# Side-chain replacements in a minibinder against a blue copper protein

The target was a blue (type 1) copper domain-containing protein from Nitrospirillum, possibly a single domain of it. Its site lay mainly in loops and mixed hydrophobic with charged side chains.

Target sequence: MPSHKAFFALVMAAGMTTVFVAGQGQAATIVVIEKDRALAPTHLQIVQGDTVVFRNEDGMPHRLTLRAAGRTWSLDIQRQGQERTQDFAEAGHIDVMCDFHPQMTMTIDVVKDIPGQAPGRY

Starting 70-residue minibinder: SQDEEDGKRLAKAYIIFEETDDDNALVEILTVVMSNPYIKGFVFAGGDNLTDDELIEEVEKYLKENGFLQ

All structures and binding outcomes were predicted, and none had experimental support. Each mutant was made from, and compared with, the working design, the best obtained up to that point. Residues belong to the binder unless assigned to the target.

## Asp21 to Leu, Asn49 to Gln

Bearing Asp21 to Leu and Asn49 to Gln, the binder was predicted to bind far less strongly, and it could not be placed reliably. Loop residue Asp21 had held target Arg79 by a salt bridge and a backbone hydrogen bond, whereas Asn49 had no steady partner. The lost charge was therefore the likelier cause.

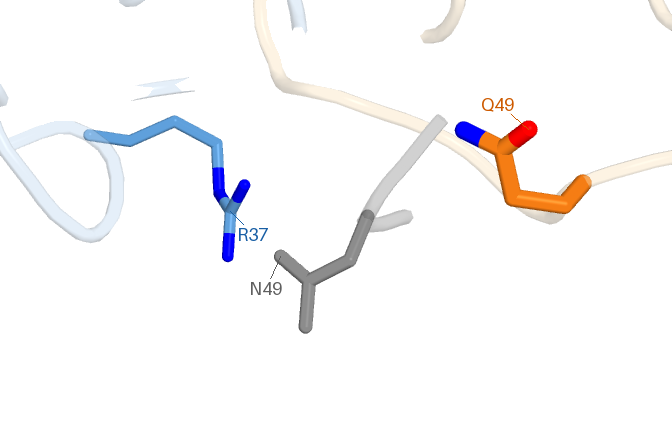
Asn49 to Gln on the earlier pose near target Arg37, with the old side chain gray, the new orange and target residues blue. In every panel, a dashed line is a polar contact in that particular model; the text follows the consensus of the predictions, so the two can differ.

## Asp21, Asp23 and Leu26 to Phe

The computed outcome of changing Asp21, Asp23 and Leu26 to Phe was a large loss. Both salt bridges to target Arg79 were removed, and a ring may have crowded Leu26's place against target Pro61, Ile77 and Arg79.

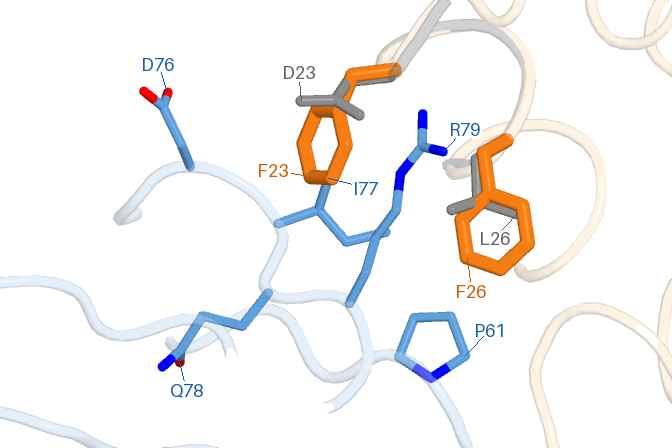
Asp23 and Leu26 to Phe on the earlier pose, with target Pro61, Ile77 and Arg79.

## Met34 to Phe, Tyr38 to Arg

The mutant with Met34 to Phe and Tyr38 to Arg was predicted to bind more tightly and became the working design. In helix 2, Met34 had reached only target Phe100, while Phe34 also met target Met60 and His101. Position 38 made no steady contact either way, so the broad aromatic face probably supplied the gain.

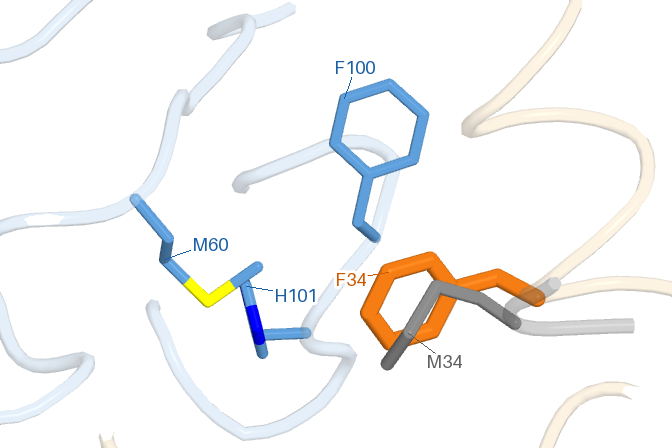
Met34 to Phe, with target Met60, Phe100 and His101.

## Glu18 to Lys, Leu50 to Met

Swapped into the working design, Glu18 to Lys and Leu50 to Met scarcely altered predicted binding and were not kept. Position 18 lay outside the interface, and Met50 retained the hydrogen bond to target Met60, which used only backbone atoms.

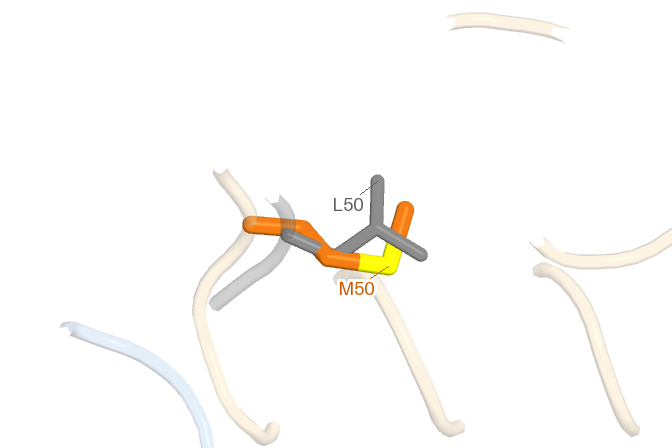
Leu50 to Met in close-up.

## Leu26 to Gly, Thr51 to Leu

After Leu26 to Gly and Thr51 to Leu, modelled affinity was much lower. Thr51 had only grazed target Gly59 and Met60. Glycine seemed more damaging, since it removed the side chain lying against target Pro61, Ile77 and Arg79 and could loosen helix 2.

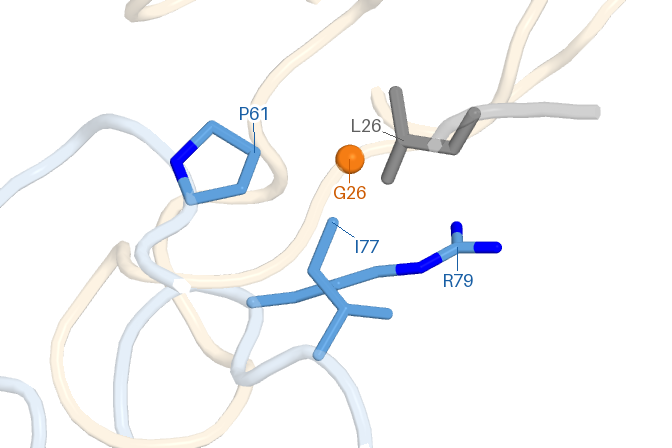
Leu26 to Gly on the earlier pose, with target Pro61, Ile77 and Arg79.

## Phe17 to Glu, Asp22 to Tyr

Once Phe17 to Glu and Asp22 to Tyr were introduced, expected affinity fell sharply. Phe17, in helix 1, had rested on target Arg79, which Asp22 merely brushed. Aromatic rings pack well against arginine, and an opposite charge may have been no substitute.

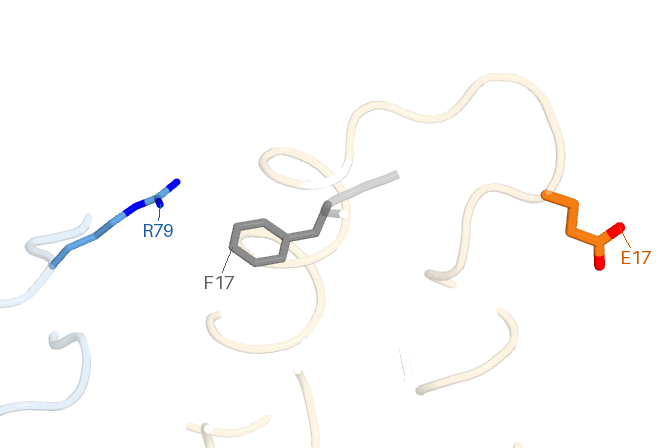
Phe17 to Glu on the earlier pose, with target Arg79.

## Asp48 to Ser, Ile56 to Leu

Carrying Asp48 to Ser and Ile56 to Leu, the binder was predicted to bind far more weakly. Asp48 had hardly reached target Arg37 and Met60, and Ile56 had no steady partner, so the contacts did not explain this loss.

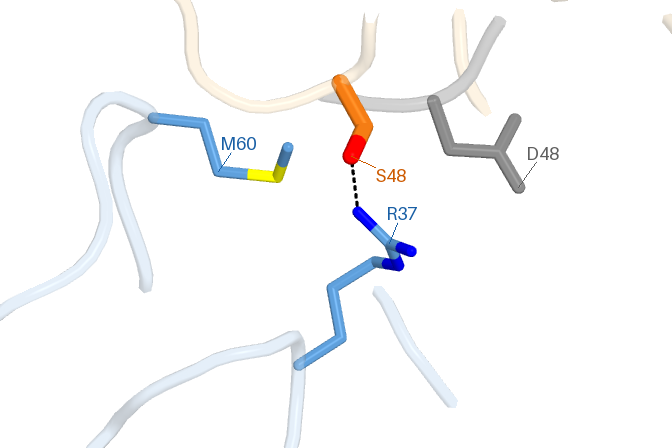
Asp48 to Ser, with target Arg37 and Met60.

## Phe17 to Asn, Asp23 to Glu, Leu50 to Asn

The predicted result of Phe17 to Asn, Asp23 to Glu and Leu50 to Asn was a heavy loss. The ring beside target Arg79 was gone, an acid bridging to it was lengthened, and the loop beside target Met60 became more polar. Any of these could have contributed.

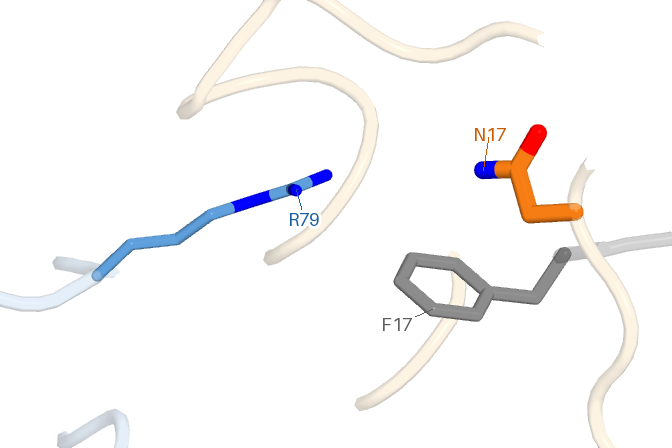
Phe17 to Asn on the earlier pose, with target Arg79.

## Thr31 to Asp, Phe34 to Lys, Asp48 to Ser

With Thr31 to Asp, Phe34 to Lys and Asp48 to Ser, modelled binding was much looser. Positions 31 and 34 had faced target Phe100, where charges would probably be costly to bury, although Ser48 had also appeared in an earlier loss.

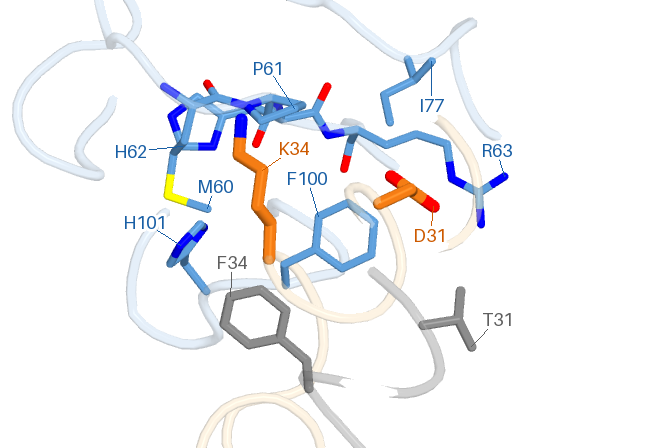
Phe34 to Lys and Thr31 to Asp on the earlier pose, with target Met60, Phe100 and His101.

## Ala11 to Lys, Phe34 to Met, Asn49 to Asp

Together, Ala11 to Lys, Phe34 to Met and Asn49 to Asp left predicted binding about the same and were not adopted. Met34 gave up target Met60 and His101. Asn49 had by now formed a hydrogen bond to target Arg37, and Asp49 made this a salt bridge, though near the like charge of target Asp36. With position 11 outside the interface, these effects may have cancelled.

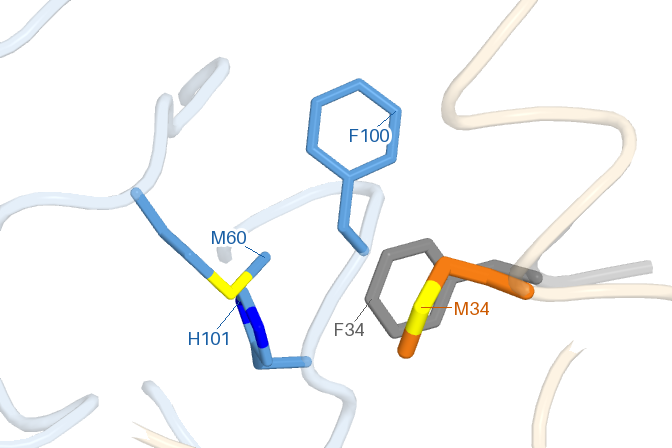
Phe34 to Met, with target Met60, Phe100 and His101.

## Leu30 to Tyr, Leu55 to Phe

After Leu30 to Tyr and Leu55 to Phe, computed affinity was far lower. Leu30 had fitted against target Pro61 and Phe100, perhaps too snugly for a larger ring bearing a hydroxyl. Leu55 had only skimmed target Met60.

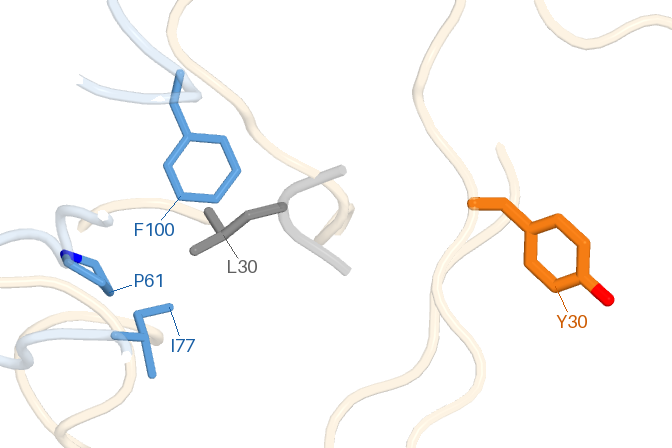
Leu30 to Tyr on the earlier pose, with target Pro61, Ile77 and Phe100.

## Phe17 to Tyr, Leu55 to Lys

Once Phe17 to Tyr and Leu55 to Lys were present, predicted affinity dropped steeply. Either the added hydroxyl near target Arg79 or the charge near hydrophobic target Met60 could have been responsible.

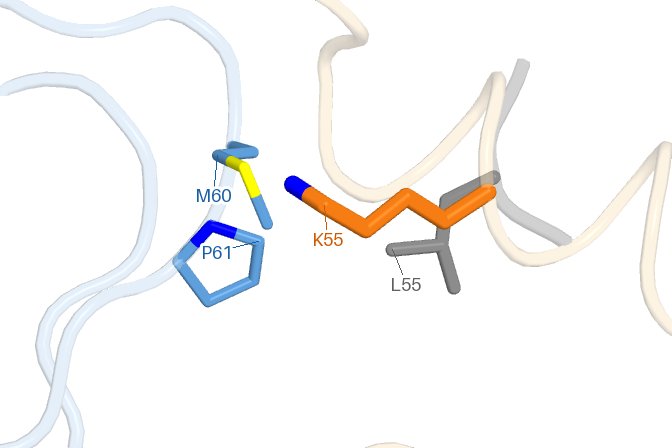
Leu55 to Lys on the earlier pose, with target Met60 and Pro61.

## Val27 to Leu, Asn49 to Asp, Leu55 to Phe

Bearing Val27 to Leu, Asn49 to Asp and Leu55 to Phe, the binder was predicted to bind more strongly, and all three replacements were carried forward. Leu27 kept target Arg63 and Ile77 and reached target Phe100, Asp49 formed a salt bridge with target Arg37, and Phe55, in helix 4, settled against target Met60.

Elsewhere, Leu30 gained target Ile77, while Leu50 gained packing against target Met60 and Phe34 lost it. No single replacement could be credited, but the tolerance of Phe55 implicated Tyr30 in the earlier loss.

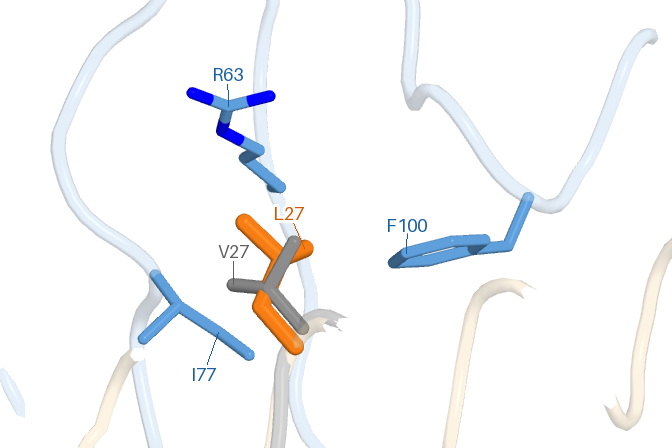
Val27 to Leu, with target Arg63, Ile77 and Phe100.

## Asp23 to Phe, Phe55 to Tyr

The modelled outcome for Asp23 to Phe and Phe55 to Tyr was a large loss. Phe23 could not form the salt bridge to target Arg79, and Tyr55 may have brought a poorly accommodated hydroxyl toward target Met60.

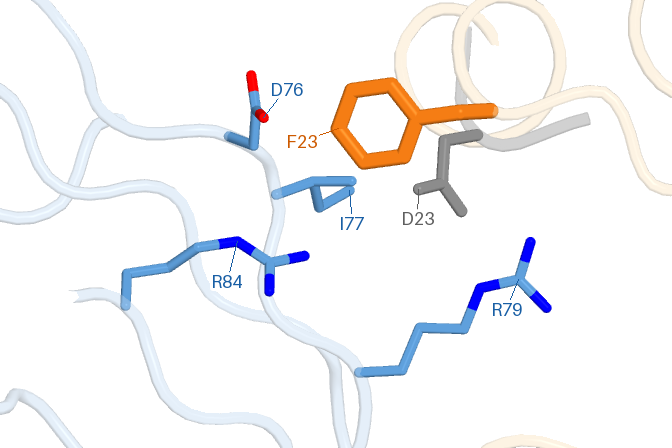
Asp23 to Phe on the earlier pose, with target Ile77 and Arg79.

## Asp21 to Glu, Leu27 to Gly

The mutant with Asp21 to Glu and Leu27 to Gly was predicted to bind far more loosely. Glycine removed the side chain meeting target Arg63, Ile77 and Phe100. Glu21 preserved the charge, but its length may have disturbed the pairing with target Arg79.

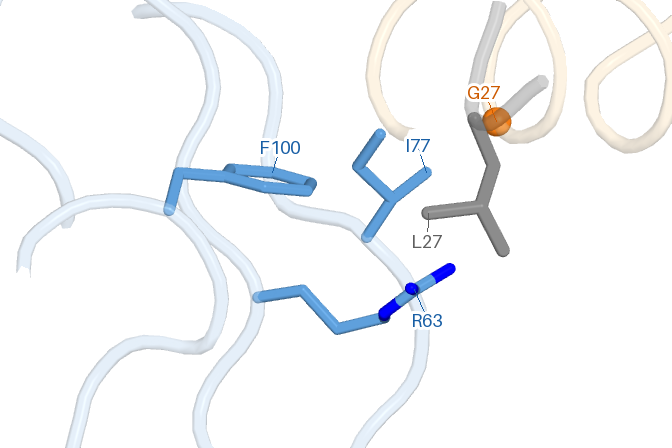
Leu27 to Gly, with target Arg63, Ile77 and Phe100.

## Leu27 to Gln, Phe34 to Lys, Leu50 to Met

Placed in the working design, Leu27 to Gln, Phe34 to Lys and Leu50 to Met severely impaired predicted binding. Met50 had been tolerated before, so the polar groups facing target Phe100 were the likelier cause.

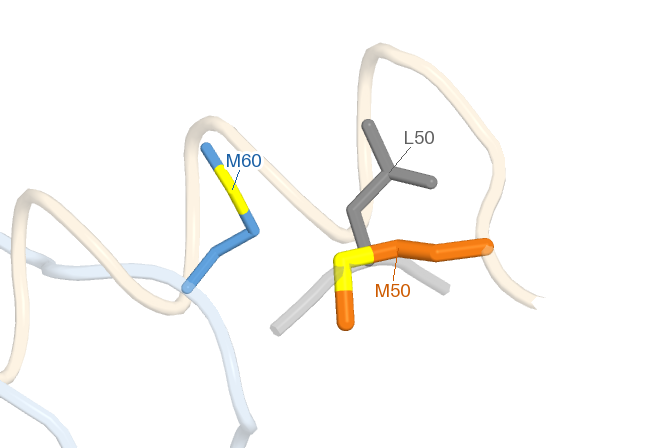
Leu50 to Met on the earlier pose, with target Met60.

## Thr31 to Asp, Phe55 to Leu

After Thr31 to Asp and Phe55 to Leu, expected affinity was much lower. The ring against target Met60 was lost, but earlier working designs had managed with Leu55. This pointed to the charge near target Phe100.

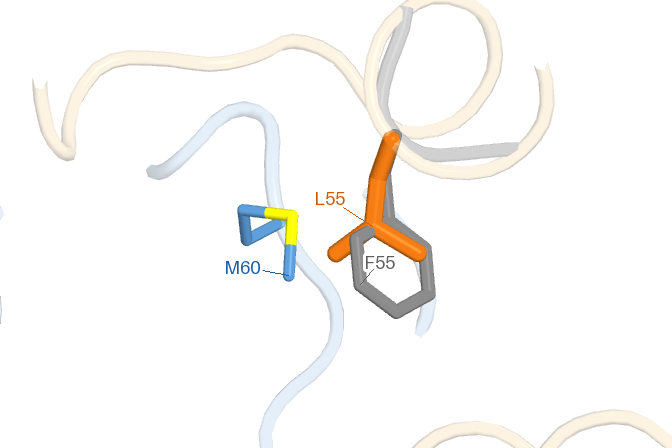
Phe55 to Leu on the earlier pose, with target Met60.

## Phe17 to Met, Phe55 to Glu

Once Phe17 to Met and Phe55 to Glu were in the sequence, computed affinity was far lower. Target Arg79 and Met60 each lost an aromatic partner, and a carboxylate probably suited the latter poorly.

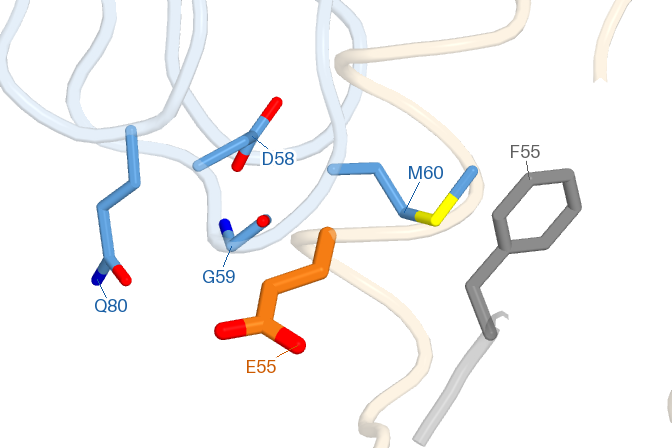
Phe55 to Glu on the earlier pose, with target Asp58, Gly59 and Met60.

## Ser35 to Gly, Asp52 to Leu

Bearing Ser35 to Gly and Asp52 to Leu, the binder was predicted to bind far more strongly, and both were kept. Leu52, in helix 4, preserved the backbone hydrogen bond to target Gly59 and the packing against target Pro61, and also reached target Arg79. Phe34 regained target Met60 and Asp48 leaned on target Arg37, although Asp49 now lay near target Asp36.

Position 35 made no steady contact, so the added nonpolar surface at 52 was the likelier source of the gain, though it was never tested alone.

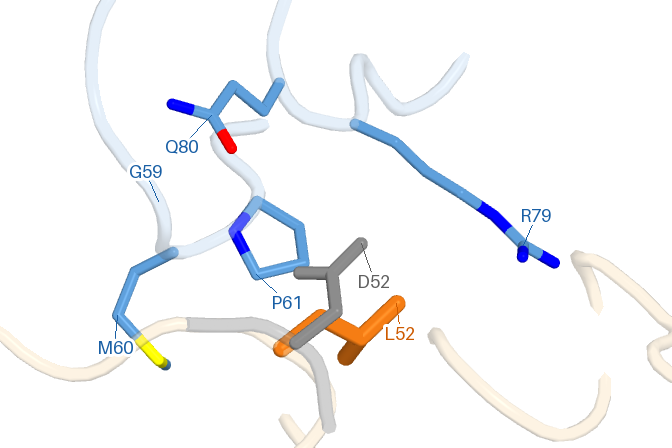
Asp52 to Leu, with target Gly59, Pro61 and Arg79.

## The final design and the target's preferences

This last mutant was the best overall, with a confidently modelled interface and far better predicted binding than the start. It carried Leu27, Phe34, Gly35, Arg38, Asp49, Leu52 and Phe55.

Final sequence: SQDEEDGKRLAKAYIIFEETDDDNALLEILTVVFGNPRIKGFVFAGGDDLTLDEFIEEVEKYLKENGFLQ

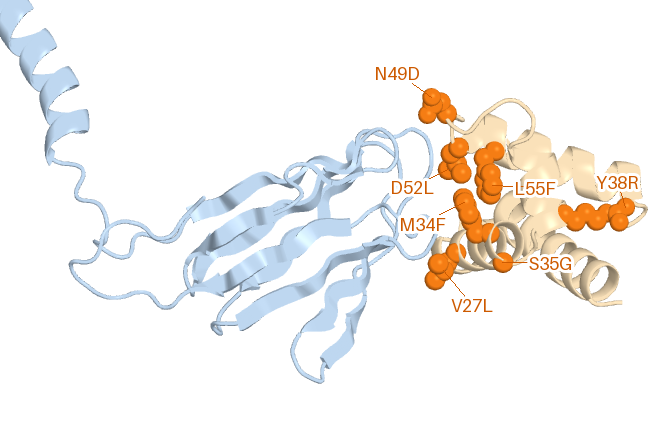
The final complex, with the target pale blue, the binder pale orange and side chains differing from the start as orange spheres.

The predictions favored surrounding target Arg79 with short acids at 21 and 23 and with nonpolar packing from Phe17, Leu26 and Leu52. Along helix 2, they favored leucines at 26, 27 and 30 and phenylalanine at 34, covering the surface around target Pro61, Ile77 and Phe100. Target Met60 was best served by Phe34, Phe44, Leu50 and Phe55. Backbone hydrogen bonds from 50 and 52 held the same target loop, while Asp48 and Asp49 met target Arg37.

Mutants fared poorly when they replaced Phe17, Asp21 or Asp23, put glycine at 26 or 27 or tyrosine at 30, or introduced charge at 31, 34 or 55. Because the replacements always came in combination, each of these preferences remained an inference.